# Antibody replacements against Methanothrix TusB

The target is sulfurtransferase complex subunit TusB from Methanothrix: MINSDLRVQETESRNAEDSKRHIFLLTKPPGSERTKLCLRLVERTEDAVLYLAGDGVFNLLGDSLDVLAATMQSPVRIYACREDMQARGVKSAGKATVLDDFYDRMVADMMDERNKAYSF

The starting antibody Fv, with its heavy (H:) and light (L:) chains each numbered sequentially: VH: QVQLVQSGAEVKKPGASVKVSCKASGYNITDYPTNWMRQAPGQGLEWMGWIQPKAGKTTYADKFQGRVTFTLDTSISTAYMELSRLRSDDTAVYYCARFSEQHVYLGNLVIWGQGTLVTVSS VL: DVVMTQSPLSLPVTLGQPASISCRSSQSLLRSDGNTYLHWYLQKPGQSPQLLIYEVSNRASGVPDRFSGSGSGTDFTLKISRVEAEDVGVYYCMQARKFPLTFGQGTKLEIK

Every structure and binding outcome here is a computed prediction, and none is measured.

## Trial 1: L:E55W

The predicted effect of L:E55W on binding is strongly detrimental. In the starting design, this CDR-L2 glutamate forms a salt bridge with the target's R77. Tryptophan removes the negative charge and adds a bulky ring, either of which could be costly beside that arginine. The variant cannot be placed reliably on the target, so its new contacts are unknown. The starting design remains the incumbent, the best so far and the basis for the next trial.

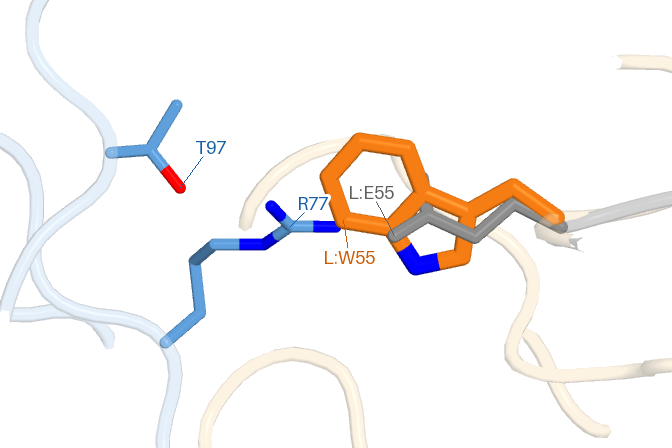
L:E55W is laid onto the earlier design's pose, with the old side chain in gray, the new one in orange, and target residues R77 and T97 in blue. Here and below, any dashes link polar atoms that lie close in one sampled model; the text goes by what most predictions agree on, which may be fewer bonds.

## Trial 2: H:Y105R

H:Y105R is worth a look, because it severely impairs predicted binding. The CDR-H3 tyrosine rests against the target's helix residues D66 and A69, hydrogen bonds to D66, and pairs its backbone with that of target V76. Arginine might seem a natural partner for an aspartate, but no dependable binding arrangement emerges. A flexible, charged chain is probably a poor substitute for the flat ring, and the tyrosine stays.

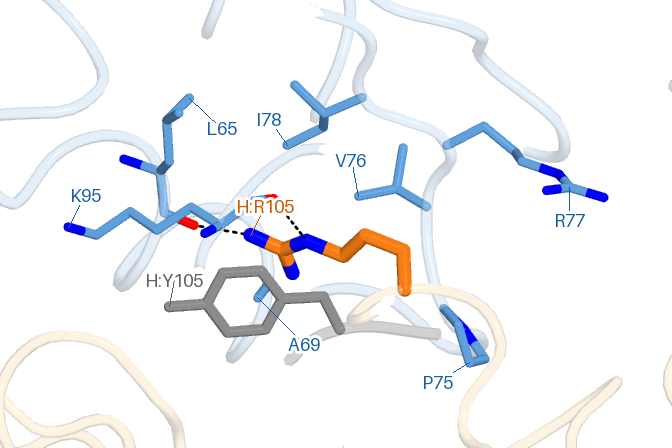
H:Y105R is shown with target residues including L65, A69 and V76.

## Trial 3: L:K98S

With L:K98S, modelled binding worsens sharply. The lysine in CDR-L3 makes a salt bridge with E46 in a target loop. Serine is short and uncharged, so losing that attraction is a plausible cause, although the variant's structure is too uncertain to confirm it. The incumbent keeps its lysine.

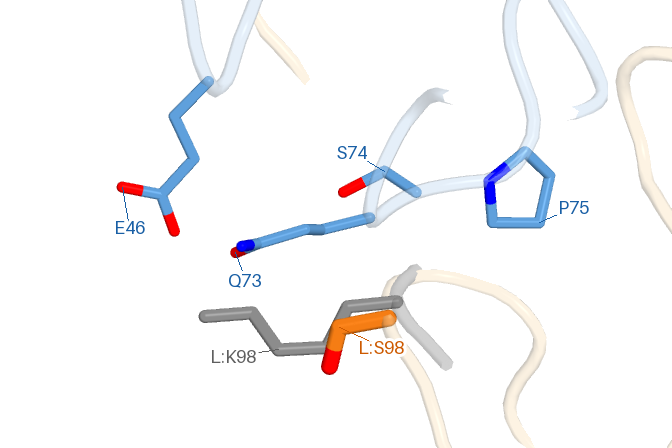
L:K98S is overlaid on the earlier design's pose, with target residues E46, Q73, S74 and P75.

## Trial 4: H:E101L

The effect of H:E101L on computed binding is highly unfavorable. This CDR-H3 glutamate only grazes the target's G94, and the leucine variant has no trustworthy placement, so the contacts do not explain the loss. The glutamate may support the loop's shape or the local charge balance. It is retained.

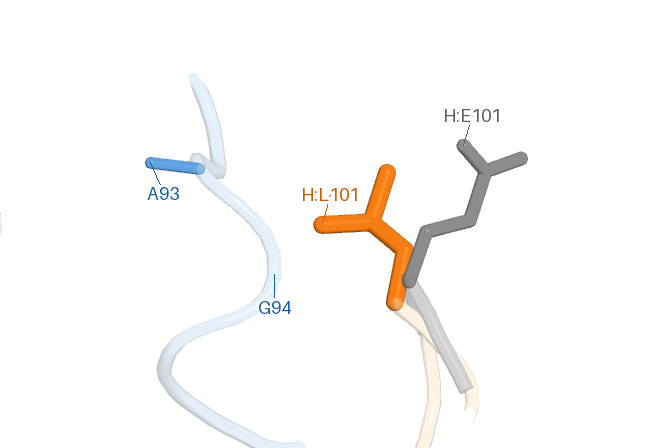
H:E101L is laid onto the earlier design's pose beside target residues A93 and G94.

## Trial 5: L:N35R

L:N35R deserves a look, because it greatly weakens predicted binding. The CDR-L1 asparagine hydrogen bonds to Y79 on a target strand. Arginine would bring a longer, positive side chain close to the target's R77 and R105, suggesting repulsion or crowding, though the prediction leaves its position unresolved. The incumbent is unchanged.

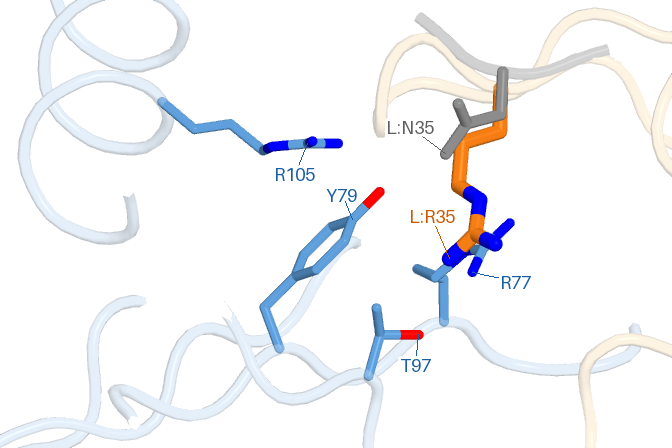
L:N35R is overlaid on the earlier design's pose, with target residues R77, Y79, T97 and R105.

## Trial 6: L:F99Y

With L:F99Y, predicted binding improves greatly. The CDR-L3 phenylalanine lies against the target's S74 and P75 and shares a backbone hydrogen bond with Q73 in the same loop. Tyrosine preserves all of this and also settles against Q73, while L:R97 loses its backbone hydrogen bond to target S74. The likely advantage is a ring that keeps the existing fit and adds a hydroxyl suited to this polar loop. This variant becomes the incumbent.

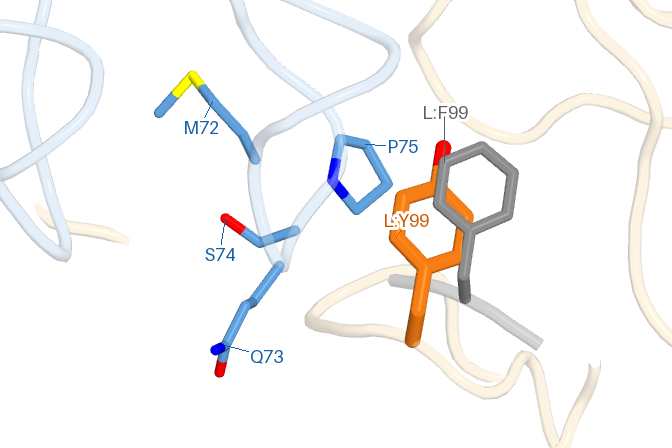
L:F99Y is shown with target residues M72, Q73, S74 and P75.

## Trial 7: L:R97G

The predicted effect of L:R97G on binding is roughly neutral. The CDR-L3 arginine has a salt bridge with the target's D47, whereas glycine merely brushes target S74 and P75. Elsewhere, H:K57 gains contact with target T71, and H:Y105 loses its backbone hydrogen bond to target V76. Either this salt bridge contributes little or other adjustments cover its loss. With no clear gain, the incumbent keeps arginine.

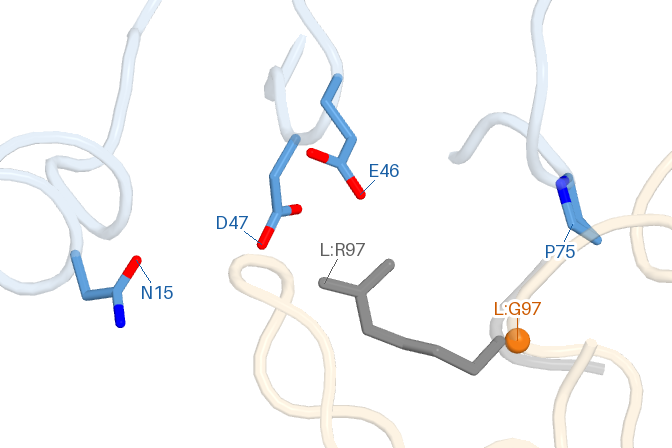
L:R97G appears with target residues N15, E46, D47 and P75.

## Trial 8: H:V104I

H:V104I is worth a look, because it improves modelled binding. At this CDR-H3 position, both valine and isoleucine sit against the target's G94 and form a backbone hydrogen bond with it. The new contact appears elsewhere, between L:D33 and target Y79. Isoleucine keeps valine's branched shape and may fill the space a little better, but the local contacts do not establish the cause. The replacement joins L:F99Y in the incumbent.

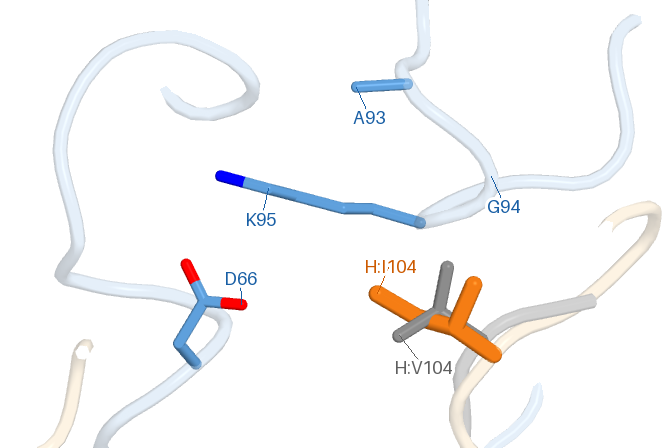
H:V104I is shown with target residues D66, A93, G94 and K95.

## Trial 9: H:Q52K

For H:Q52K, the prediction is that binding worsens. The CDR-H2 glutamine has only a glancing contact with the target's D66, while lysine presses against it and forms a salt bridge. H:W50 also gains contact with target A69. However, H:K54 loses its packing against D66, and H:A55 loses contact with target V67.

The new lysine may be competing with H:K54 for the same aspartate. Even though H:K54 no longer sits near the like charge of target K95, the exchange appears unprofitable, and the incumbent stands.

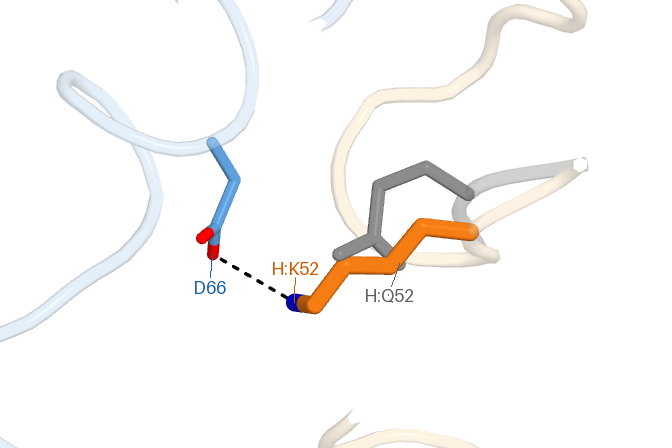
H:Q52K is shown beside target residue D66.

## Trial 10: H:Q52V

The effect of H:Q52V on predicted binding is favorable. Where glutamine skims the target's D66, valine nestles against A70 on the same helix. H:W50 shifts from target A70 to A69, and H:Y105 gives up its backbone hydrogen bond with target V76. A compact, nonpolar side chain probably suits this alanine surface while leaving room for its neighbors. Valine is carried forward in the new incumbent.

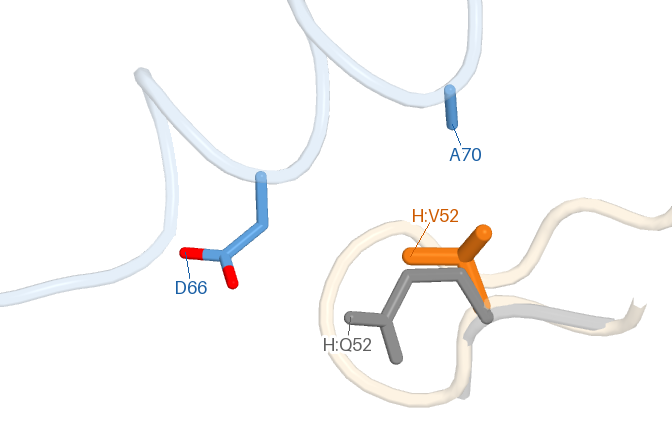
H:Q52V appears with target residues D66 and A70.

## Trial 11: H:L106D

H:L106D merits a look, because it hardly moves predicted binding. The CDR-H3 leucine leans on the target's R77, and aspartate exchanges that packing for a salt bridge. Meanwhile, L:D33 loses both its packing and its salt bridge with R77, and L:R31 loses a hydrogen bond to target S74.

In return, H:H103 meets R77, H:K57 meets target T71, and H:Y105 recovers its backbone bond with target V76. The arginine seems to change partners with little net benefit, so leucine stays.

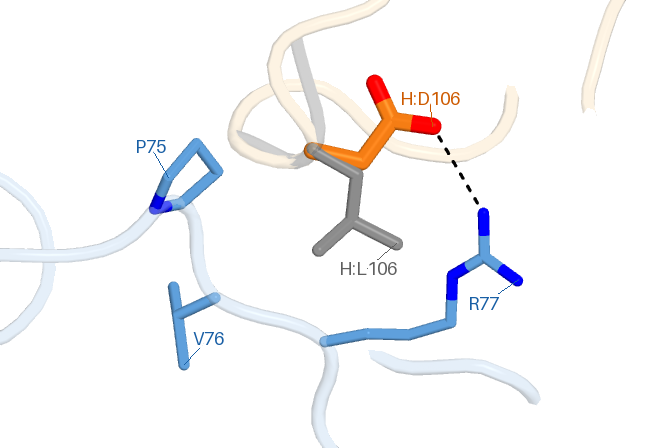
H:L106D is shown with target residues P75, V76 and R77.

## Trial 12: H:Y105L

With H:Y105L, computed binding falls steeply. Leucine keeps this CDR-H3 position in contact with the target's A69 and reaches V76, but loses tyrosine's hydrogen bond and packing with D66. Next door, H:I104 gains contact with target K95 but loses its backbone bond to G94. L:D33 also parts from target V49 and Y79.

Together with the arginine result, this suggests that the site needs tyrosine's combination of ring and hydroxyl, which neither charge nor hydrophobicity alone supplies. The incumbent retains it.

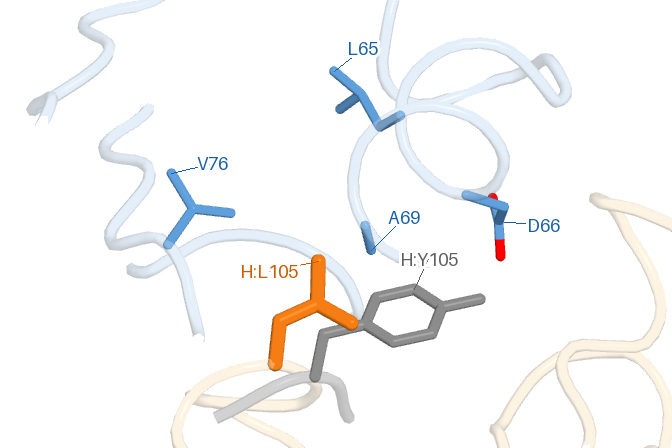
H:Y105L appears with target residues L65, D66, A69 and V76.

## Trial 13: L:N35D

The modelled effect of L:N35D on binding is about neutral. In the current incumbent, this CDR-L1 asparagine only lightly contacts the target's R77 and Y79. Aspartate makes a salt bridge with R77, while L:D33 loses contact with target V49. Its similar size and complementary charge may explain why it is tolerated where arginine is not. R77 already has acidic partners, though, so another may add little. Asparagine stays.

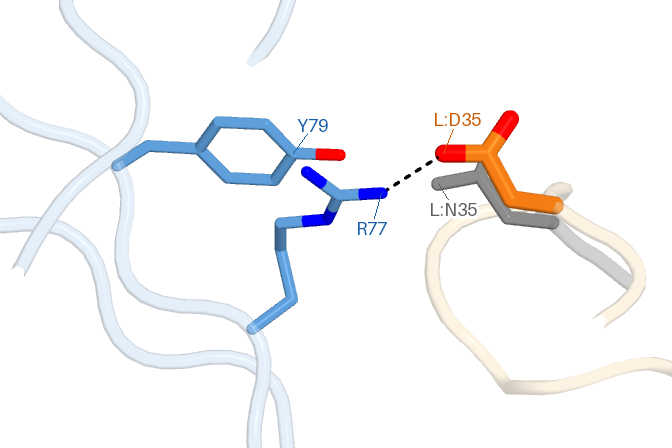
L:N35D is shown with target residues R77 and Y79.

## Trial 14: H:V52F

H:V52F is worth a look, because it impairs predicted binding. Phenylalanine trades valine's contact with the target's A70 for one with D66. In the same CDR-H2 loop, H:W50 moves from target A69 back to A70, and H:A55 loses target V67. New contacts from H:I104 to target K95 and from H:Y105 to target L65 apparently do not compensate. Like lysine, the large ring may unsettle the loop's fit against the helix, and the incumbent keeps valine.

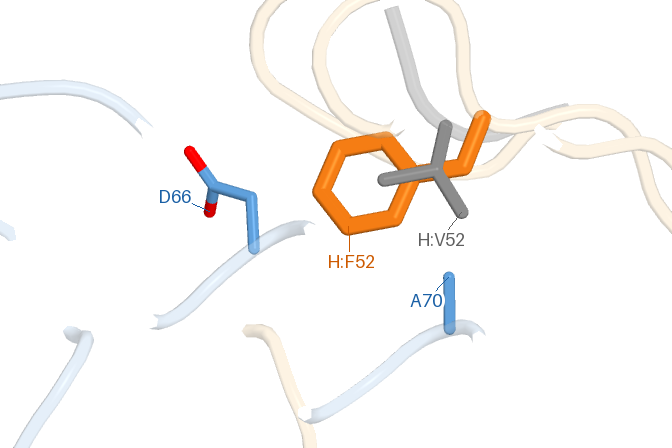
H:V52F appears with target residues D66 and A70.

## The resulting design

The best design in the series is L:F99Y + H:V104I + H:Q52V. It has a confidently modelled interface and is predicted to bind far better than the start.

Its sequence is: VH: QVQLVQSGAEVKKPGASVKVSCKASGYNITDYPTNWMRQAPGQGLEWMGWIVPKAGKTTYADKFQGRVTFTLDTSISTAYMELSRLRSDDTAVYYCARFSEQHIYLGNLVIWGQGTLVTVSS VL: DVVMTQSPLSLPVTLGQPASISCRSSQSLLRSDGNTYLHWYLQKPGQSPQLLIYEVSNRASGVPDRFSGSGSGTDFTLKISRVEAEDVGVYYCMQARKYPLTFGQGTKLEIK

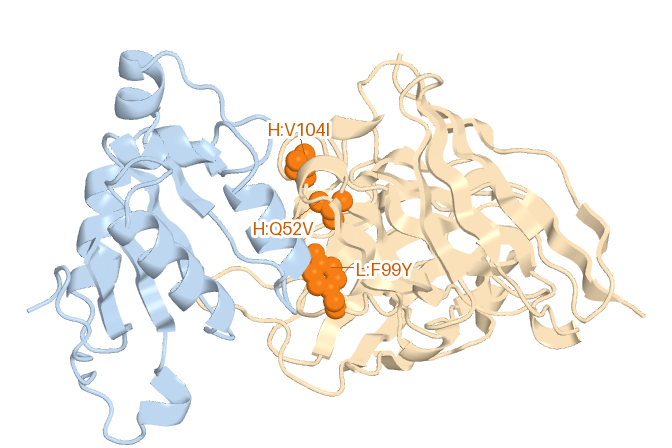
The whole final complex shows the target in pale blue and the binder in pale orange, with side chains that differ from the start as orange spheres.

## What TusB wants from a binder

The predictions favor tyrosine at H:105, against the target's D66 and A69, and at L:99, along the target loop from Q73 to P75. They also favor branched, nonpolar side chains sized to their sites: valine at H:52 against target A70, and isoleucine at H:104 beside target G94.

The preferred charges are an acid at L:55 facing target R77 and a base at L:98 facing target E46. Glutamate at H:101 is also worth keeping, although its role is unclear. Other positions look more forgiving: L:97 tolerates glycine, H:106 tolerates aspartate, and L:35 accepts either asparagine or aspartate.

The predictions argue against lysine or phenylalanine at H:52, arginine at L:35, and giving up the tyrosine at H:105. They also offer no reward for adding salt bridges to target D66 or R77, which already have partners. A replacement is expected to help most when it fits its own site and leaves its neighbors well placed.